# Mutations in a nanobody against a Haloarculaceae nucleotidyltransferase

Target, a nucleotidyltransferase from Haloarculaceae: MSQEDRSEALIEVLEELEQSDIGFVLVGGYAISQFEARFSTDLDRLGCRQTKAEWSFDYLRTHSSPTTISGGTQSTTARAADGEVLVAAKLHSGRKTDLADVLAAIPSINLDMVETHLHRGDADALRDQLSEAQTFIEEGGLDHRFKSMFGQSSASAEDIETLLEFLKRQQE

Starting nanobody, numbered sequentially along the chain: QVQLQESGGGLVQAGGSLRLSCAVSGIIVSEAVNYWYRQAPGKQRELVAIILIAGNASYADSAKGRFTISRDNTKNTVYLQMDNLKPEDTAVYYCNARRDGVRYWGQGTQVTVSS

The predicted pose of the binder on its target:
Amino acid sequence: MSQEDRSEALIEVLEELEQSDIGFVLVGGYAISQFEARFSTDLDRLGCRQTKAEWSFDYLRTHSSPTTISGGTQSTTARAADGEVLVAAKLHSGRKTDLADVLAAIPSINLDMVETHLHRGDADALRDQLSEAQTFIEEGGLDHRFKSMFGQSSASAEDIETLLEFLKRQQE
Amino acid sequence: QVQLQESGGGLVQAGGSLRLSCAVSGIIVSEAVNYWYRQAPGKQRELVAIILIAGNASYADSAKGRFTISRDNTKNTVYLQMDNLKPEDTAVYYCNARRDGVRYWGQGTQVTVSS
Repeated sequence: MSQEDRSEALIEVLEELEQSDIGFVLVGGYAISQFEARFSTDLDRLGCRQTKAEWSFDYLRTHSSPTTISGGTQSTTARAADGEVLVAAKLHSGRKTDLADVLAAIPSINLDMVETHLHRGDADALRDQLSEAQTFIEEGGLDHRFKSMFGQSSASAEDIETLLEFLKRQQE
Repeated sequence: QVQLQESGGGLVQAGGSLRLSCAVSGIIVSEAVNYWYRQAPGKQRELVAIILIAGNASYADSAKGRFTISRDNTKNTVYLQMDNLKPEDTAVYYCNARRDGVRYWGQGTQVTVSS
């Protein structure tokens, strides 16, 4: 199934949900399937089993923006969770692909806003996840994963250091 | 006791090259994240390059393609090779290492690029 076919199928589902008056929020169009593999994603919340963090539907909708979904000859508008909420959830998950997405997002997100979404669930579990992420970055593992996912270029030194300092601050 | 000592700075004409060295004692460079920073007069200190524990290198946009960070584990030394130097590269260059949450700084070496 082509990417265009998947987008068209998604648009049809979203339009059926709107016609049925069912509230929904996209949690990153591509990232919905990644969160389903790592998070329990019902239509009414997002959660992380390892840290026990939860973002309710009302929370996700409050922290969302209108976005246009395009596929083939179709497009529609839906609300998608803000990038800062997605980054907070990805830091809780600690999956290497999620951490690479966080690094890629550094130039375009507000880390003070990420902080407002981050501290929930089991605080000790979150600290452990952030410590493991910090170690993975320092040892070069994230740089290797980033190159594999996004071509052969490393993230900038500034973005790497920005993420390291943010993770260190959140563990204090 | 940890010490970092930079060397290799000096005066060079635009388009030229320099290699900076950072001799490290008291910690093992391959067990730390190593950095080069620079600070021009009246400006904030800025990051130039990182070399991670496994040897992966990353650069600031201003340095990319012209500068190379490396290390020699047998000499416990970190290097910054600077090519195609520009007057804008004039600054004091500092090496820095971070291990176990602690940062260690060198004293700096002056690089001056004349037009």

All structures and binding changes were predicted computationally rather than measured.

## Tyr35→Lys and Tyr59→Thr

Making Tyr35→Lys and Tyr59→Thr in the nanobody sharply lowered predicted binding relative to the starting baseline. Tyr35 in CDR1 had packed against and hydrogen-bonded to target Glu161, while Tyr59 in CDR2 had paired backbones with target Ala157. The mutant could not be placed reliably, so the cause remained uncertain.

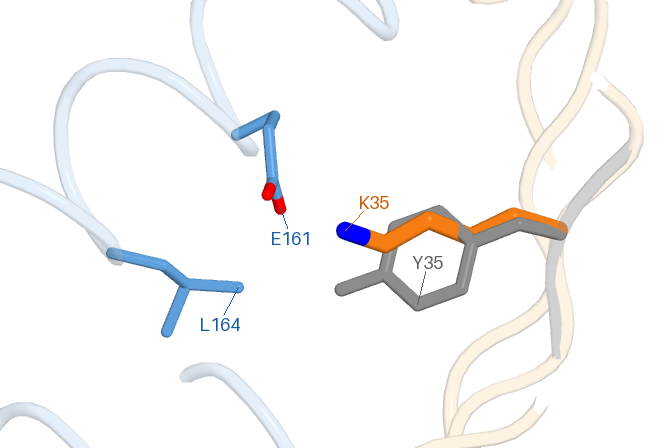
Tyr35→Lys overlaid on the baseline pose near target Glu161 and Leu164, with the old side chain gray, the new one orange and target residues blue. Each close-up shows one of several predicted models, with close polar atoms joined by dashes; the text counts only contacts that most of the models share.

## Leu52→Phe and Ala54→Asn

The CDR2 pair Leu52→Phe and Ala54→Asn was a gain for predicted binding and became the baseline. Leu52 had rested on target Glu138 and Gly140; the larger ring also reached Ile137, Asp143 and Ile160, plausibly burying more nonpolar surface. Where Ala54 had grazed target Glu139, Asn54 hydrogen-bonded to its backbone and packed against it and Gly140.

Binder Ala57 gained a hydrogen bond to target Lys147, as did binder Lys64 to the backbone at Ser153 and Ala155, although binder Ile50 and Asn56 lost contacts. Neither mutation could be credited alone.

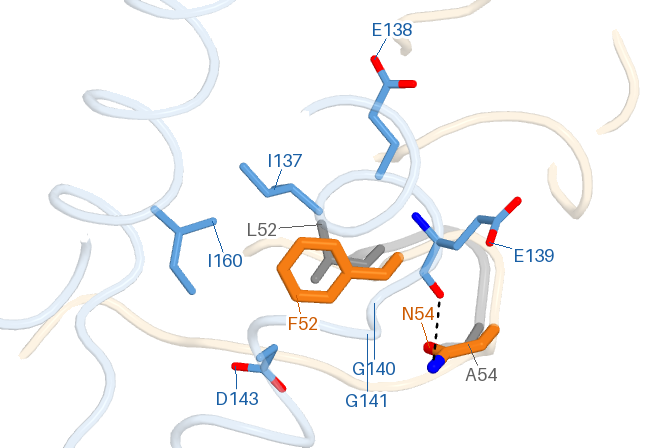
Leu52→Phe and Ala54→Asn beside target Ile137 through Gly141, Asp143 and Ile160.

## Val33→Pro, Ile50→Leu and Phe52→Leu

In the mutant with Val33→Pro, Ile50→Leu and Phe52→Leu, predicted recognition was much poorer. No dependable complex emerged. Val33 had packed on target Glu138 and Ile50 on Ala157, so disturbing both while removing the ring may have cost too much close packing.

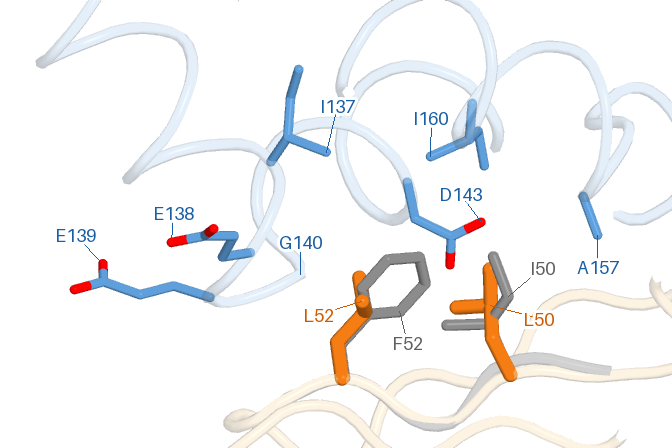
Phe52→Leu and Ile50→Leu overlaid on the baseline pose near target Ile137, Glu138, Ala157 and Ile160.

## Ile28→Thr, Asn56→Ser and Arg99→Lys

With Ile28→Thr, Asn56→Ser and Arg99→Lys in place, predicted binding rose, and all three were carried forward. Binder positions 28 and 99 made no lasting target contact before or after. Ser56, like Asn56, brushed target Gly140 and Asp143, but no longer His144. These contacts did not explain the gain.

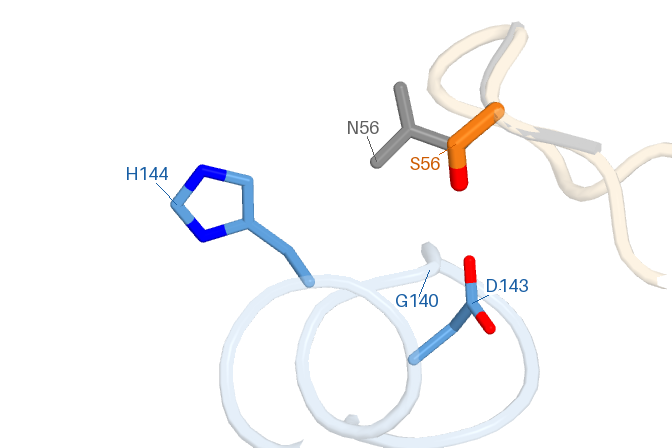
Asn56→Ser beside target Gly140, Asp143 and His144.

## Phe52→Leu and Arg98→Phe

When Phe52→Leu and Arg98→Phe were introduced, the predicted complex was far weaker, with no reliable orientation. Arg98 in CDR3 had formed salt bridges with target Glu161 and Glu165 and packed on Leu164 and Lys168, despite the lysine's like charge. Phenylalanine could not supply that charge pairing, and leucine offered less surface at binder position 52.

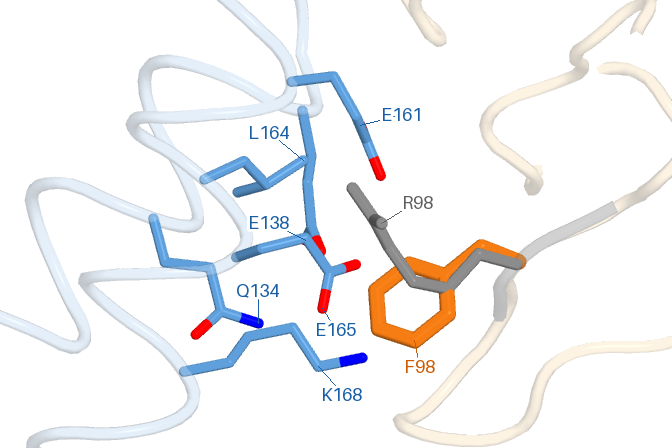
Arg98→Phe overlaid on the baseline pose near target Glu161, Leu164, Glu165 and Lys168.

## Phe52→Ser, Ile53→Leu and Ser58→Ala

Together, Phe52→Ser, Ile53→Leu and Ser58→Ala were likely a major setback for binding. The model found no convincing arrangement. Ile53 had lain against target Glu138 and Glu139, and Ser58 had hydrogen-bonded to the Ala157 backbone. Alanine lacked that hydroxyl, while serine was probably too small to replace the ring.

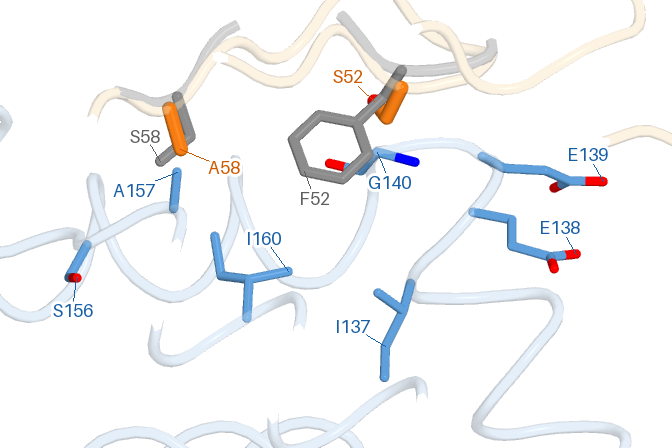
Phe52→Ser and Ser58→Ala overlaid on the baseline pose near target Ile137, Glu138, Ala157 and Ile160.

## Phe52→Arg and Ser58→Met

Making Phe52→Arg and Ser58→Met greatly reduced predicted binding and left the placement unresolved. Despite the nearby acids, arginine may have been a poor match for target Ile137 and Ile160, and methionine may have crowded Ala157.

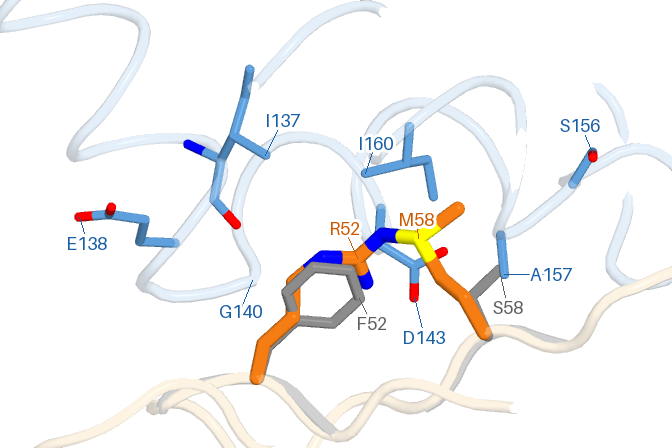
Phe52→Arg and Ser58→Met overlaid on the baseline pose near target Ile137, Asp143, Ala157 and Ile160.

## Tyr35→Arg and Tyr59→Ile

The pair Tyr35→Arg and Tyr59→Ile was a loss for predicted binding. Arg35 replaced the tyrosine's packing and hydrogen bond to target Glu161 with a salt bridge, but lay near the positive Lys168, and binder Arg98 lost its own bridge to Glu161. Ile59 kept the backbone bond to target Ala157, though binder Ser58 switched its hydrogen bond from Ala157 to Asp143. Added charge apparently did not make up for the aromatic rings.

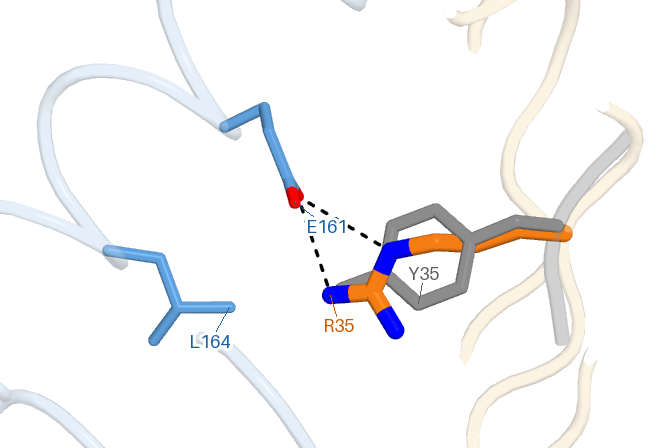
Tyr35→Arg beside target Glu161 and Leu164.

## Phe52→Leu, Ala57→Pro and Arg98→Leu

In the mutant with Phe52→Leu, Ala57→Pro and Arg98→Leu, modelled recognition was far poorer. Leu52 retained only target Glu138 and Gly140, and Pro57 lacked the backbone hydrogen bond to Lys147. Leu98 merely grazed target Glu138, without the arginine's salt bridges. Packing and charge pairing thus receded together, which probably accounted for the decline.

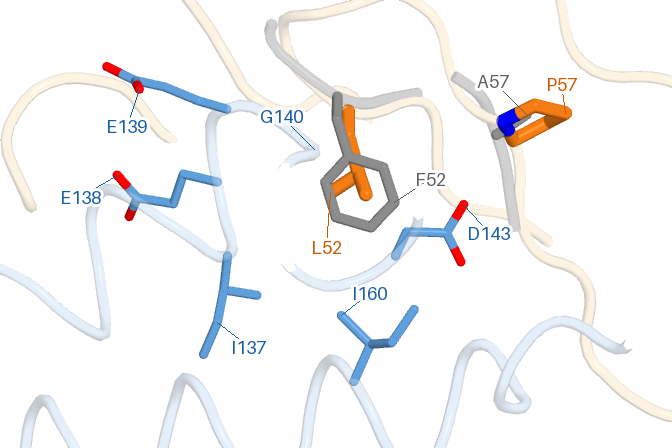
Phe52→Leu and Ala57→Pro with target Ile137 through Gly140, Asp143 and Ile160.

## Tyr35→Arg, Ile53→Asn and Ser58→Pro

With Tyr35→Arg, Ile53→Asn and Ser58→Pro in place, predicted binding fell steeply. Arg35 again paired with target Glu161, and Pro58 traded the serine's hydrogen bond for packing on target Asp143, Ala157 and Ile160. Asn53 lost the backbone bond to target Glu138, while binder Val33 and Asn54 loosened from Glu138 and Glu139. The new contacts seemingly could not offset that separation.

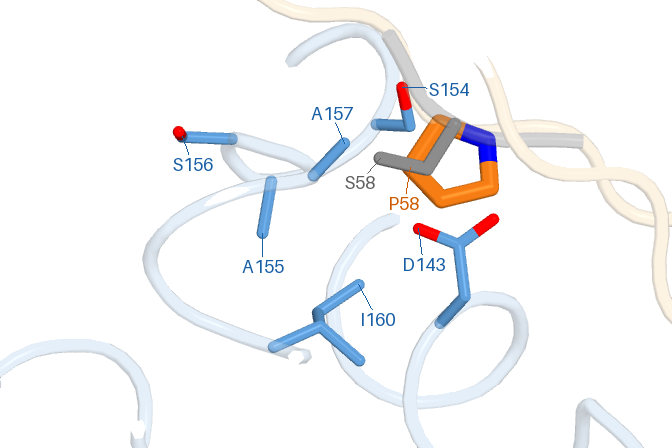
Ser58→Pro beside target Asp143, Ser154 through Ala157, and Ile160.

## Asn54→Ser and Ser58→Asp

When Asn54→Ser and Ser58→Asp were introduced, the computed complex was much weaker and its geometry uncertain. The shorter serine may have lost Asn54's hold on target Glu139, and aspartate may have been repelled by target Asp143.

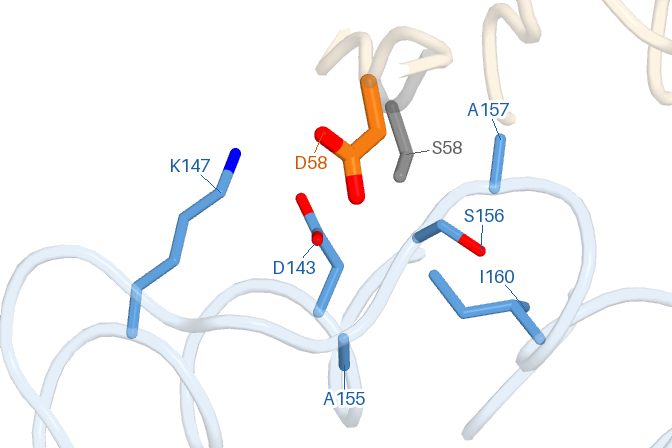
Ser58→Asp near target Asp143, Lys147, Ala157 and Ile160.

## Glu31→Thr and Gly101→Asn

The combination of Glu31→Thr and Gly101→Asn was a predicted improvement and became the baseline. In CDR3, Gly101 had only skimmed target Lys168, whereas Asn101 packed against it and hydrogen-bonded to target Gln134. Binder position 31 had no persistent contact in either form. The new amide contacts offered the readiest explanation, although removing a negative charge could also have helped against this acidic surface.

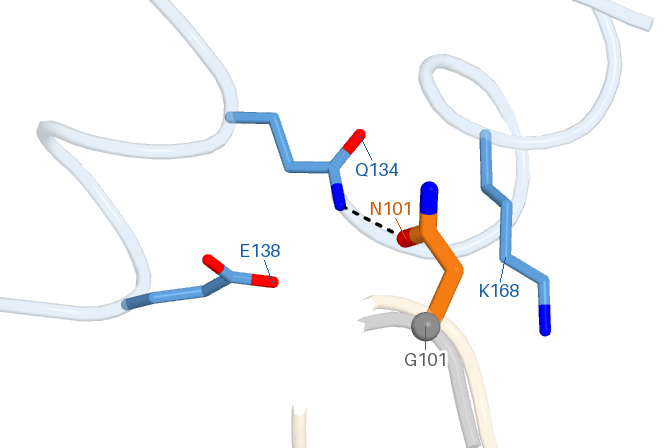
Gly101→Asn beside target Gln134, Glu138 and Lys168.

## Ile53→Leu, Ala57→Pro and Tyr59→Phe

Making Ile53→Leu, Ala57→Pro and Tyr59→Phe left predicted binding about level, and the baseline was retained. These positions kept their backbone hydrogen bonds to target Glu138, Lys147 and Ala157, respectively, which probably explained the tolerance. Leu53 added packing on target Glu139, while binder Ser58 lost its bond to Ala157. Leu53 and Pro57 were therefore unlikely to have caused the earlier declines alone.

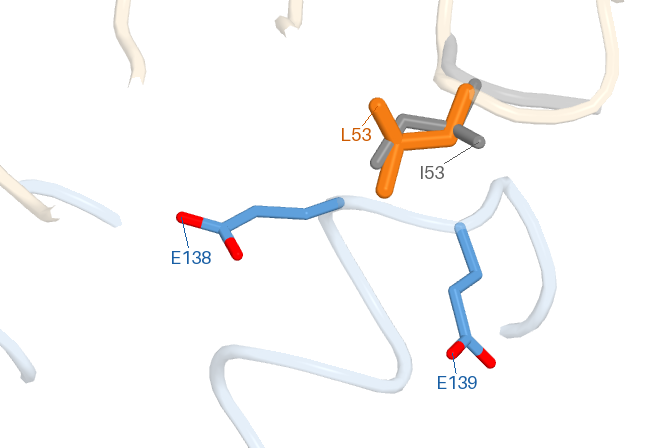
Ile53→Leu beside target Glu138 and Glu139.

## Phe52→Leu and Arg98→Phe on the updated baseline

On this baseline, Phe52→Leu with Arg98→Phe was a heavy loss for predicted binding. The nanobody shifted, leaving Leu52 against target Gly140 alone. Phe98 packed on target Lys168 instead of Leu164 and lacked the Glu165 salt bridge. Binder Ala57, Ser58 and Lys64 also lost hydrogen bonds, suggesting that the replaced side chains had helped orient the wider interface.

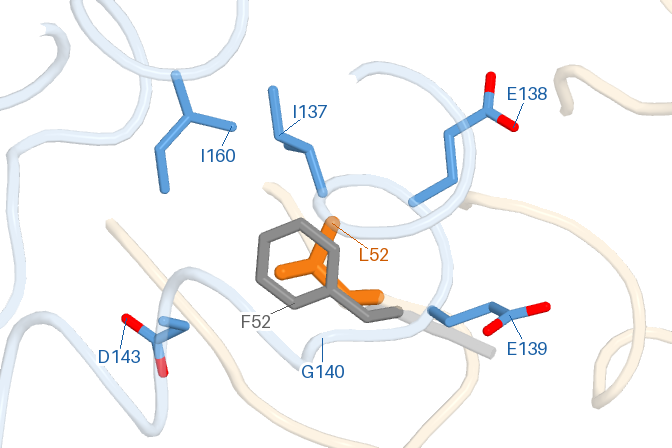
Phe52→Leu with target Ile137 through Gly140, Asp143 and Ile160.

## Phe52→Asn and Arg103→Lys

In the mutant with Phe52→Asn and Arg103→Lys, predicted recognition was far poorer. No trustworthy pose was obtained. Asparagine offered little nonpolar surface, and lysine, though still positive, may not have spanned target Glu161 and Glu165 as the guanidinium of Arg103 had.

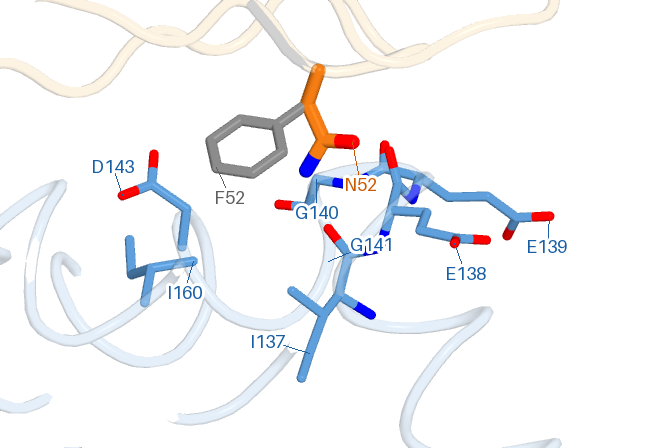
Phe52→Asn overlaid on the baseline pose near target Ile137 through Gly141, Asp143 and Ile160.

## Phe52→Leu and Asn54→Thr

With Phe52→Leu and Asn54→Thr in place, predicted binding dropped sharply, and no clear binding mode remained. Losing both the ring and the amide may have loosened CDR2 from target Glu138 through Gly140.

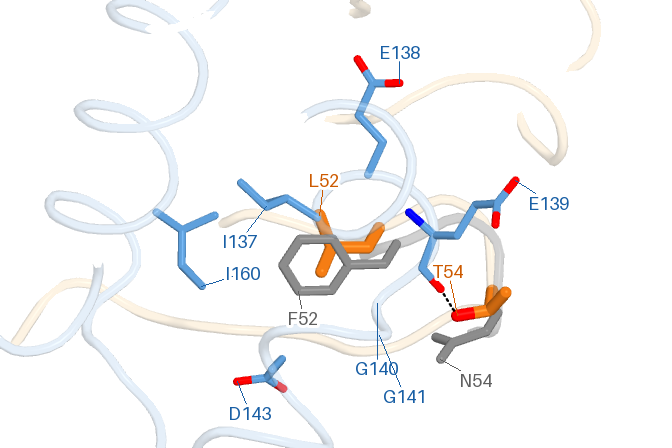
Phe52→Leu and Asn54→Thr near target Ile137 through Gly141, Asp143 and Ile160.

## Ile50→Asn and Phe52→Val

When Ile50→Asn and Phe52→Val were introduced, the predicted complex was far weaker and could not be positioned with confidence. Asparagine put a polar group where Ile50 had packed on target Ala157, and valine was probably too short to cover Ile137 and Ile160.

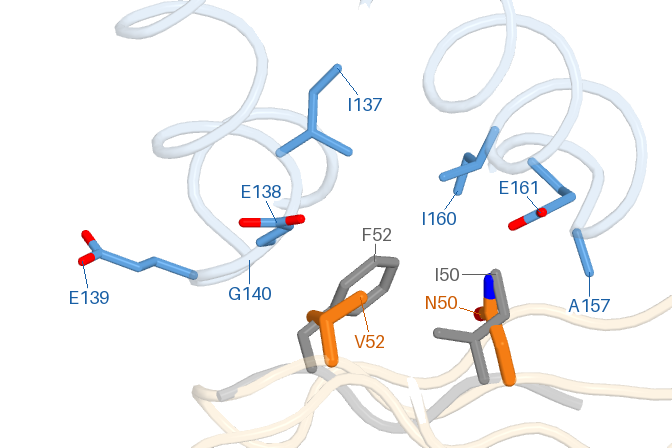
Phe52→Val and Ile50→Asn near target Ile137, Glu138, Ala157 and Ile160.

## The final design and the target's preferences

The best design carried Ile28→Thr, Glu31→Thr, Leu52→Phe, Ala54→Asn, Asn56→Ser, Arg99→Lys and Gly101→Asn. It had a confidently modelled interface and far better predicted binding than the start.

Final sequence: QVQLQESGGGLVQAGGSLRLSCAVSGITVSTAVNYWYRQAPGKQRELVAIIFINGSASYADSAKGRFTISRDNTKNTVYLQMDNLKPEDTAVYYCNARKDNVRYWGQGTQVTVSS

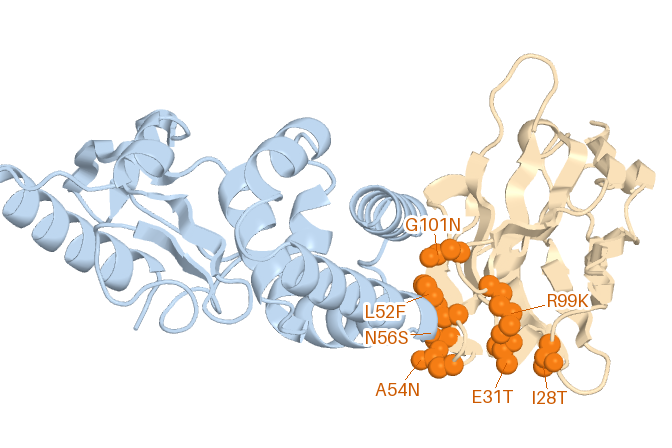
The final complex, with the target pale blue, the nanobody pale orange and side chains that differ from the start as orange spheres.

The predictions favored a large aromatic residue at binder position 52, covering target Ile137, Glu138, Gly140, Asp143 and Ile160. Every mutant lacking Phe52 after its introduction fared far worse, although each carried other mutations. Around it, the best design kept nonpolar packing from Val33, framework Leu47 and Ile50, with Asn54 and a small Ser58 hydrogen-bonding to the target backbone. Binder positions 53, 57 and 59 tolerated substitutions that preserved their backbone bonds.

Against target Glu161 and Glu165, the predictions favored Tyr35 with arginines at binder positions 98 and 103, and a neutral amide at 101 to reach target Gln134. The changes to avoid, as judged from combined mutations, were smaller or charged residues at 52, positive charge at 35, hydrophobic replacements for Arg98, and bulky, acidic or proline residues at 58.